The target is a nicotinamidase-related amidase from Actinomycetes.

Target sequence: MTTALILIDLQEWVVERYAPDGGTAAARAAERARRSFRRSGDLVVHVRHLALDGSDGGPGSATTRFVDEVTVEDGEPVVDKYDRSAFAGTALHDTLRAHAVDDVVLAGLVTEGGIASTAVDALRLGYEVSVLLPAIAANTPEGHRRTLDDLRDRGVTLRA

Starting minibinder: MPKPFEEYSEEDKRVLVRLARRLVRARRGEEDPERAERVARENLKERFGEAGYRFNLKEVMALL

The two are predicted to dock like this:
Amino acid sequence: MTTALILIDLQEWVVERYAPDGGTAAARAAERARRSFRRSGDLVVHVRHLALDGSDGGPGSATTRFVDEVTVEDGEPVVDKYDRSAFAGTALHDTLRAHAVDDVVLAGLVTEGGIASTAVDALRLGYEVSVLLPAIAANTPEGHRRTLDDLRDRGVTLRA
Amino acid sequence: MPKPFEEYSEEDKRVLVRLARRLVRARRGEEDPERAERVARENLKERFGEAGYRFNLKEVMALL
Repeated sequence: MTTALILIDLQEWVVERYAPDGGTAAARAAERARRSFRRSGDLVVHVRHLALDGSDGGPGSATTRFVDEVTVEDGEPVVDKYDRSAFAGTALHDTLRAHAVDDVVLAGLVTEGGIASTAVDALRLGYEVSVLLPAIAANTPEGHRRTLDDLRDRGVTLRA
Repeated sequence: MPKPFEEYSEEDKRVLVRLARRLVRARRGEEDPERAERVARENLKERFGEAGYRFNLKEVMALL
């Protein structure tokens, strides 16, 4: 079973707008996971959300950049998305298939948004799906709890 | 199974394998069997509708 770590939307504008209280801590945990996955030879994919309405600061804005806490190394693809799910309109599925990935571990921002939508799509595409709890952050505590309950009921593994 | 495993699309096969793997893990004591069965049943219903209740994942589990 081949596993990939998918780092979703660990960007300055996303932390500021949607996860100001927990986004930096989640990014630090995600960086620790990234290093671990790379040591194991597992694929790491970085997903960057680009807002078409300019709420991310616009094309080329510094706020669209990944937060300083997260490193992007050679061999770690960057996937740009314009919708909530990292699969929608992107090459993510093709990339995962090219690496024979069967199992995805999700980290990043935010629980109610990109994490949830990507998890549901991954299940529909037949992946085993885990969410790395220390490495996610939500917009609200209630949204976090409600979303994780729903994902668990759908068959997502919640990893401490 | 409503039809032979080999006749399903690649995407359907991947979902069936994922659900079968969950049931195998539950038999090994890695998850509560009643929960694993409930999750598998809900996923089959969501994907295949009412036909989902006619699925027996034993054939798929034997391939793992």

All structures and binding effects here are computed, not measured, with a model judging each interface.

## Candidate 1: R25H

The edit R25H, in the binder's first helix, is predicted to diminish binding. R25 forms a salt bridge with target E128, and with histidine there the model cannot place the binder reliably. Histidine is shorter and mostly neutral, so it is probably a poor partner for that carboxylate. The starting design remains the incumbent.

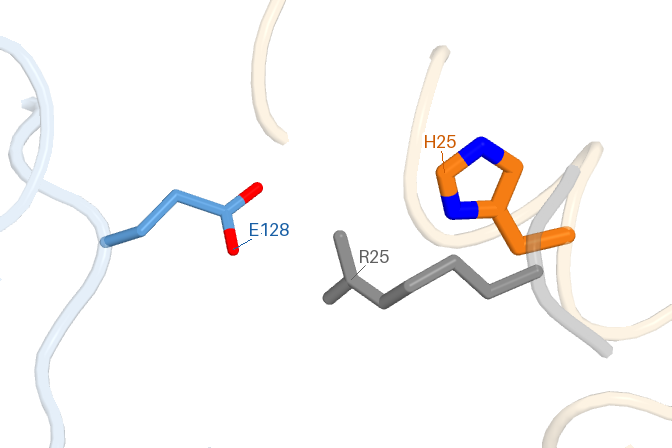
R25H beside target E128, with the old side chain in gray, the new one in orange and target residues in blue. In every panel, a dashed line is a polar contact in that particular model; the text counts only contacts that most of the models share.

## Candidate 2: R14A, R25M, E46L

With R14A and R25M in helix 1 and E46L in helix 2, predicted affinity falls. In the incumbent, R14 hydrogen-bonds to the backbone of target L125, while R25 and E46 pair with target E128 and R154, respectively. The nonpolar replacements can make none of these bonds, which may explain why no convincing complex emerges, though their individual costs cannot be separated.

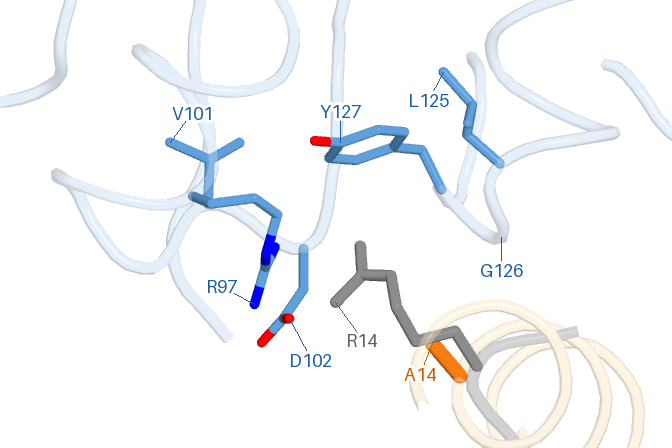
R14A, laid onto the incumbent's pose, near target R97, D102, L125 and G126.

## Candidate 3: V39Y

V39Y, in helix 2, makes the design less likely to bind, by the model. The valine only grazes target D153, R154 and G155, where a helix ends in a loop. With tyrosine the binder's placement becomes uncertain, perhaps because the ring is too bulky to sit so close to the target's backbone.

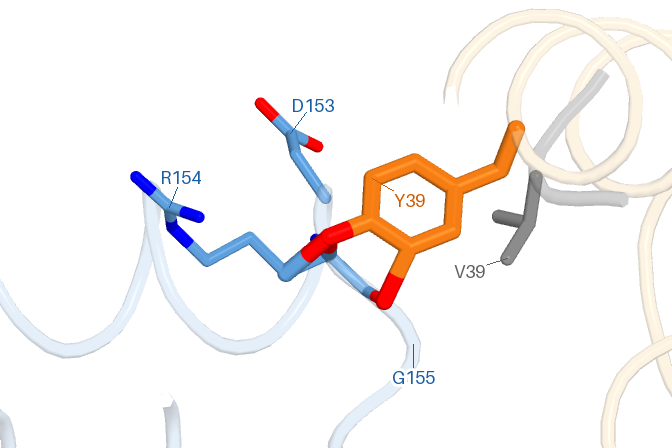
V39Y opposite target D153, R154 and G155.

## Candidate 4: V39I

With V39I at the same position, predicted affinity rises sharply. Isoleucine rests against target G155, which valine hardly reaches. Glycine leaves its backbone open to close approach, and one extra carbon seems to fill the gap without the bulk of an aromatic ring. This candidate becomes the incumbent.

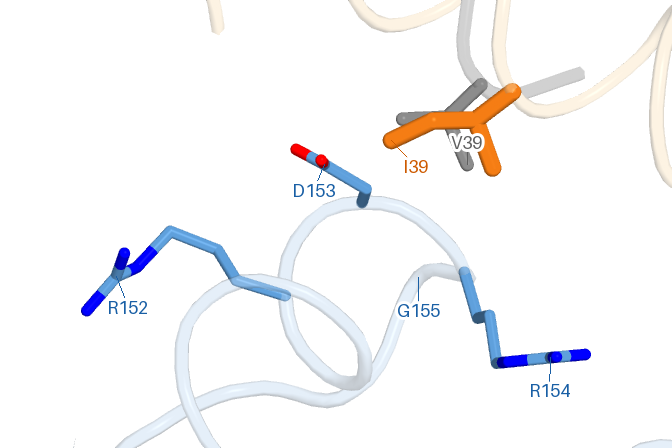
V39I beside the target stretch from R152 to G155.

## Candidate 5: E42Y

One turn along helix 2, E42Y is predicted to diminish binding. The glutamate has no lasting contact with the target, whereas tyrosine lies against target R154 and hydrogen-bonds to it. Elsewhere, binder R14 loses its packing against target R97. That loss might offset the local gain, but the contacts do not clearly explain the result. The incumbent keeps E42.

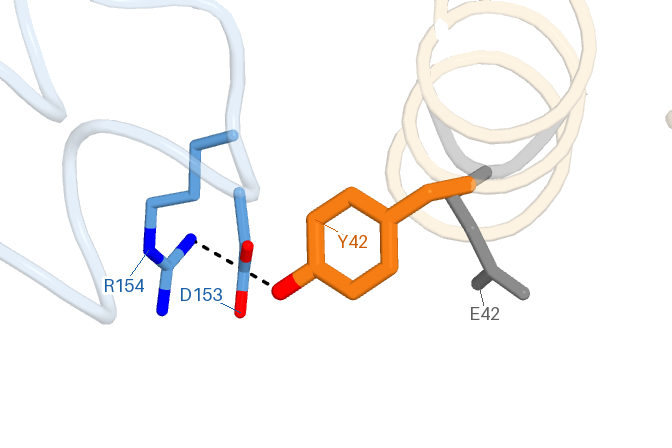
E42Y next to target D153 and R154.

## Candidate 6: R47Q

R47Q, also in helix 2, is predicted to boost binding greatly. Both side chains hydrogen-bond to the backbone of target R124, but glutamine also nestles against that residue, and binder V15 now meets it too. A shorter, neutral donor plausibly preserves the bond while sparing the binder a positive charge beside a target arginine. Q47 joins I39 in the incumbent.

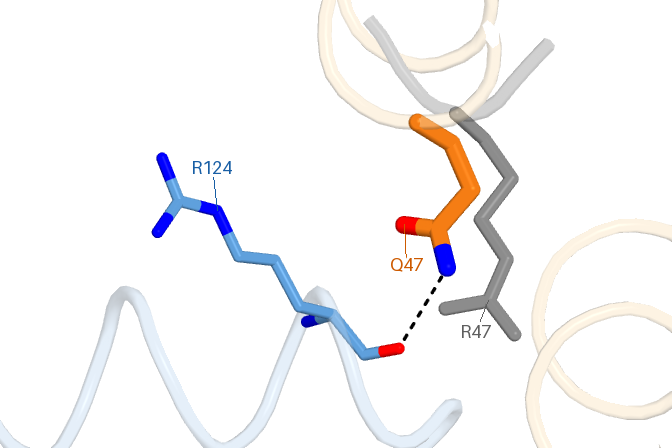
R47Q alongside target R124.

## Candidate 7: E11D, R18Y

Predicted affinity falls steeply when E11D and R18Y are made together in helix 1. In the incumbent, E11 leans on target L125, while R18 hydrogen-bonds to the backbone of target L123 and Y127 and lies against L123 and E128. The variant has no dependable binding arrangement. Tyrosine cannot reproduce arginine's spread of hydrogen-bond donors, a likely cause, although shortening residue 11 may contribute.

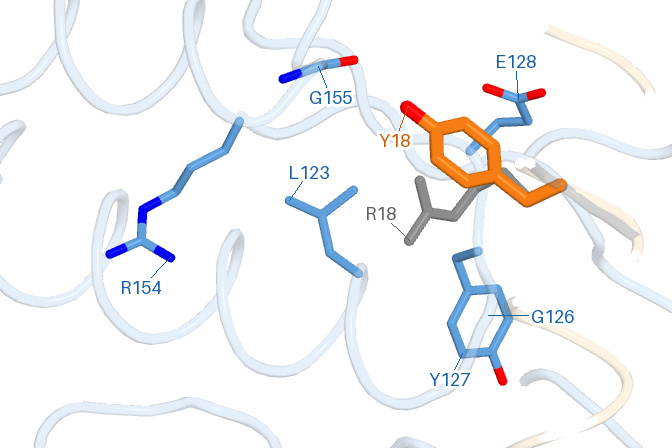
R18Y, superimposed on the incumbent's pose, with target L123, Y127 and E128.

## Candidate 8: R18M, R35E

Pairing R18M with R35E leaves the design far less likely to bind, by the model. Methionine keeps much of R18's reach but cannot donate its hydrogen bonds. R35, in helix 2, bonds to the backbone of target R152, close to that residue's positive charge, and forms a salt bridge with target D153; glutamate could make neither bond. The model finds no trustworthy placement, and this pair alone cannot tell us which edit is responsible.

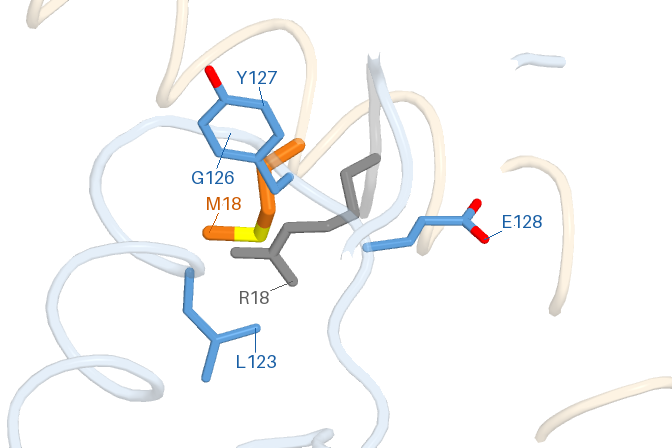
R18M facing target L123, G126, Y127 and E128.

## Candidate 9: E11S, E42Y

When E11S accompanies E42Y, predicted affinity rises. Serine maintains the contact with target L125, and tyrosine again adds packing and a hydrogen bond at target R154. Tyrosine alone is unfavorable in candidate 5, but that design has neither S11 nor Q47, so the reversal could reflect the serine, the changed background or both. Both edits pass into the incumbent.

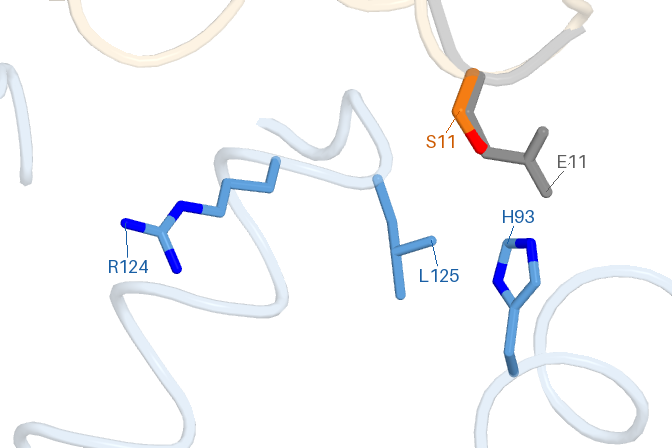
E11S near target H93, R124 and L125.

## Candidate 10: V15A, R35E, Y42W

The combination of V15A, R35E and Y42W is predicted to diminish binding severely. In the incumbent, V15 on helix 1 touches target R124, R35 bonds to the backbone of target R152, and Y42 engages target R154. Alanine offers less packing surface, glutamate reverses a charge, and tryptophan exchanges the phenol for a larger ring system. Any of these could matter, and the modelled complex is too uncertain to distinguish them.

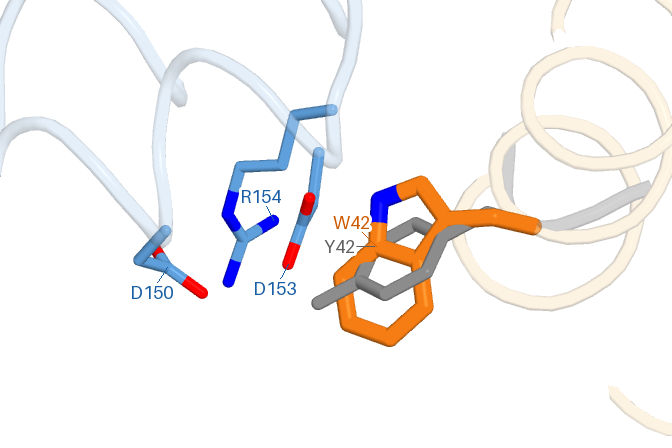
Y42W, overlaid on the incumbent's pose, beside target D150, D153 and R154.

## Candidate 11: S11E, R18L, F55A

With S11E, R18L and F55A, predicted affinity falls a long way. Leucine lies along target G126, Y127 and E128 but gives up R18's hydrogen bonds to the target backbone. E11 still touches target L125 and adds a hydrogen bond to target H93, while binder R14 gains one to the backbone of target G126.

These gains apparently do not compensate. Losing R18 is a plausible cause, but it is not isolated: even position 55, in a binder loop with no steady target contact before or after, could matter through the binder's own fold.

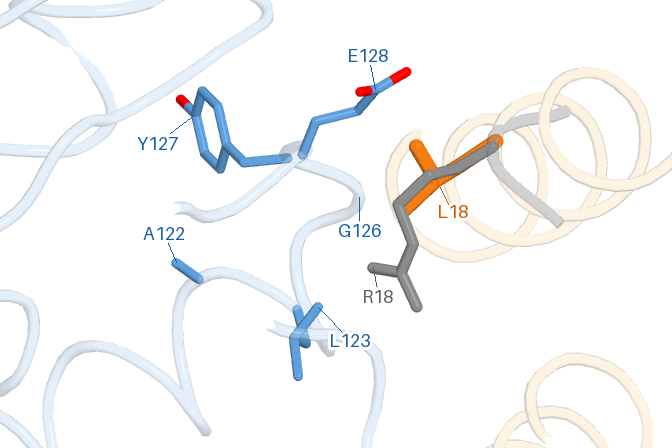
R18L against target L123, G126, Y127 and E128.

## Candidate 12: V17E, R35E, E46D

V17E, R35E and E46D together make the design more likely to bind, by the model. Position 17, in helix 1, has no regular target partner as either residue. E35 gives up the backbone bond to target R152, but also removes a positive charge from beside that arginine. D46 keeps the salt bridges that E46 makes with target R124 and R154, on a shorter side chain.

New salt bridges also appear, from binder R21 to target E128 and from binder R38 to target D153. The gain may come from better charge pairing across the interface, with no single edit earning the credit. All three are carried forward.

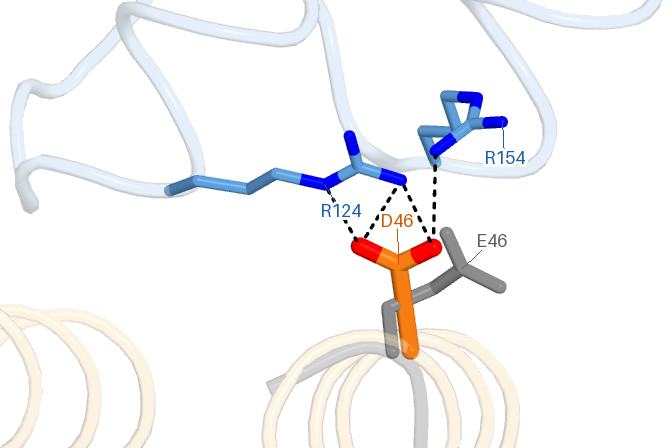
E46D with target R124 and R154.

## Candidate 13: R14V

On its own, R14V is predicted to diminish binding greatly. Although R14 sits near the like charge of target R97, in the incumbent it rests against target R97 and G126, forms a salt bridge with D102 and bonds to the L125 backbone. Valine offers only a nonpolar contact with L125.

The effects spread: binder S11 leaves target L125, R18 loses its bond to target Y127, and R21 loses its bridge to target E128. New packing of R18 against target G126 and Y42 against target D153 does not make up for this. R14 appears to hold its neighbors in register, and the incumbent retains it.

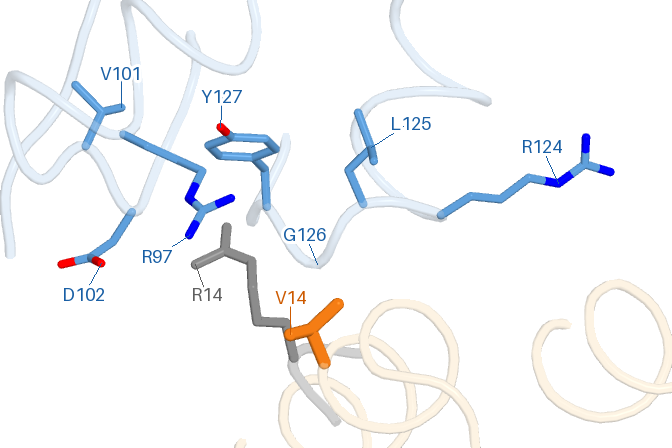
R14V among target R97, D102, L125 and G126.

## Candidate 14: R18K

Predicted affinity falls sharply with R18K. Lysine touches target G126 and E128 but lacks arginine's hydrogen bonds to the L123 and Y127 backbone. The binder shifts, and its R21, R22 and R38 lose interactions with target E128, G155 and D153, respectively. Because this single edit preserves charge, it suggests that the site needs the flat guanidinium group and its arrangement of donors. That also fits the poor showing of the candidates with tyrosine, methionine or leucine here.

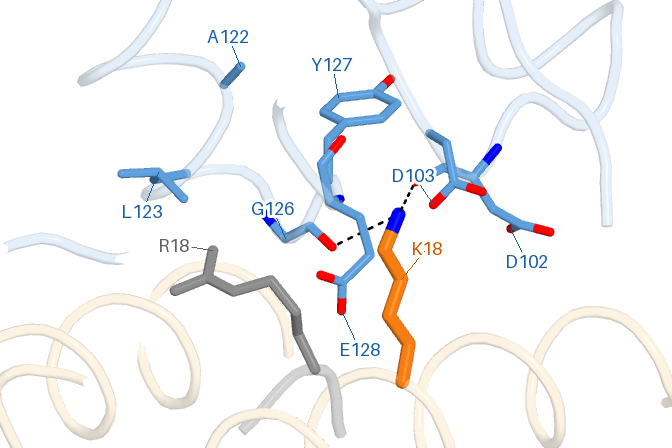
R18K near target L123, G126, Y127 and E128.

## Candidate 15: R25F

By the model, R25F makes the design much less likely to bind. Phenylalanine cannot replace the salt bridge to target E128, and the binder no longer settles into a well-defined position. As with histidine, a ring seems a poor substitute for a long, positively charged side chain.

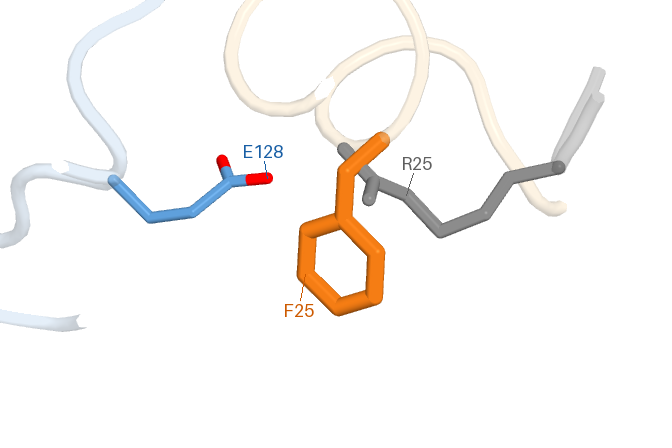
R25F, placed on the incumbent's pose, opposite target E128.

## Candidate 16: S11E, D46E, Q47R

S11E, D46E and Q47R restore three starting residues, and predicted affinity falls substantially. E11 only brushes target L125, while E46 retains the salt bridges to target R124 and R154. R47 keeps the backbone bond to target R124, but the packing of binder positions 47 and 15 against that residue disappears. This mirrors candidate 6 and makes Q47R a likely contributor, without clearing the other edits.

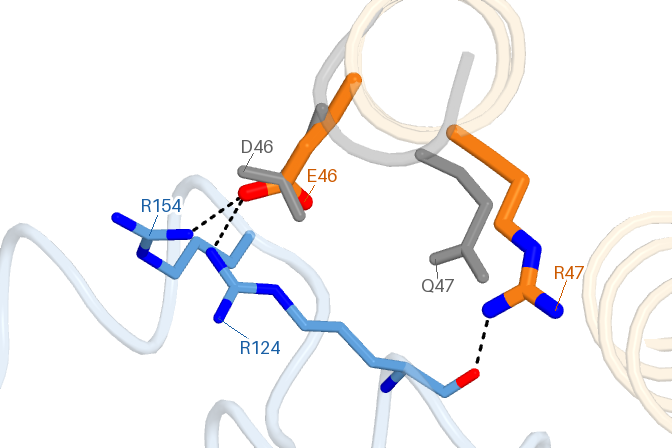
D46E and Q47R beside target R124 and R154.

## Candidate 17: R14H, R18A, D46F

Together, R14H, R18A and D46F are predicted to diminish binding drastically. They remove the arginines that grip the target backbone between L123 and Y127, along with the carboxylate that pairs with target R124 and R154. No credible complex is predicted, presumably because both binder helices lose polar anchors at once.

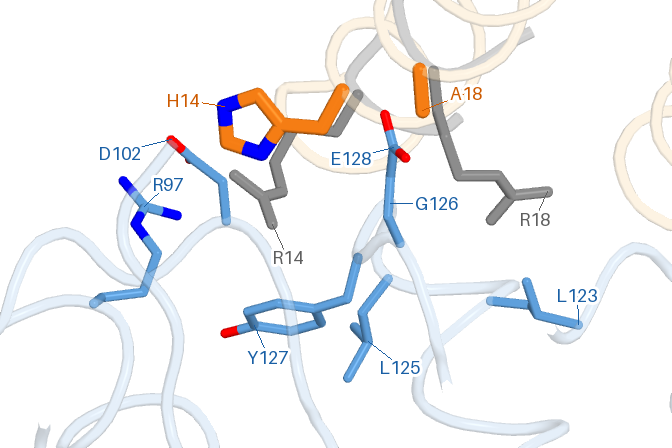
R14H and R18A with target R97, D102, L123, L125 and Y127.

## Candidate 18: R21K

With R21K, in helix 1, predicted affinity is essentially unchanged. Arginine forms a salt bridge with target E128, whereas lysine makes no persistent contact. That bridge seems dispensable, perhaps because binder R25 pairs with the same glutamate. The incumbent stays, with R21.

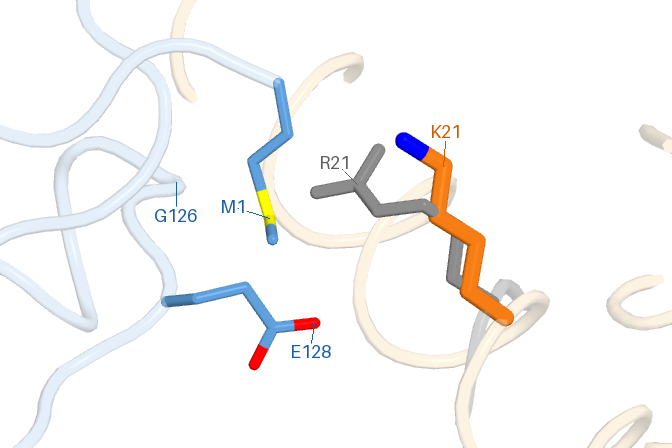
R21K near target M1, G126 and E128.

## The resulting design

The best design overall is candidate 12, whose predicted affinity is far above that of the start. It carries E11S, V17E, R35E, V39I, E42Y, E46D and R47Q, and its interface is modelled with confidence.

Final sequence: MPKPFEEYSESDKRVLERLARRLVRARRGEEDPEEAERIARYNLKDQFGEAGYRFNLKEVMALL

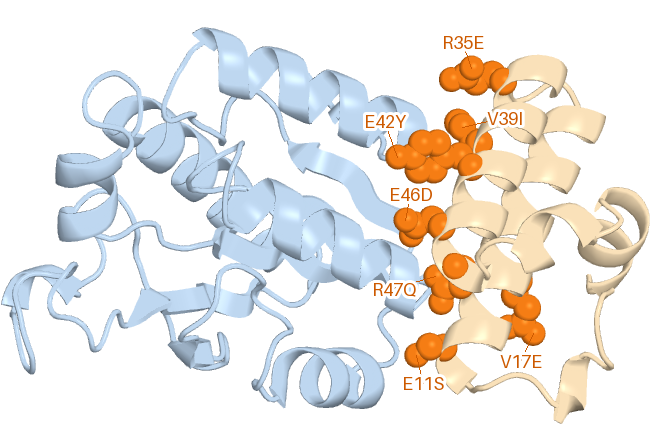
The whole final complex, with the target in pale blue, the binder in pale orange and side chains that differ from the start as orange spheres.

## What this target wants

On binder helix 1, the predictions favor arginines that reach the target's exposed backbone and nearby acids: R18 for the backbone of target L123 and Y127, R14 for the L125 backbone and D102, and R25 for E128. Beside them, binder S11 and V15 provide compact packing against target L125 and R124, and R22 bonds to the backbone of target G155. Position 21 tolerates lysine.

On helix 2, they favor a close fit and complementary charge. The clearest gains come from isoleucine at 39, against target G155, and neutral glutamine at 47, against target R124. An acid at 46 pairs with target R124 and R154, supported by binder R38 at target D153 and N43 at the backbone of target R154. S11, E17, E35, Y42 and D46 are favored only as parts of combinations, so their individual value remains uncertain.

The predictions argue against replacing R14, R18 or R25, even with lysine in the case of R18, and against tyrosine at 39 or arginine at 47. Above all, they favor preserving the hydrogen bonds from helix 1 to the target backbone while tightening the packing of helix 2.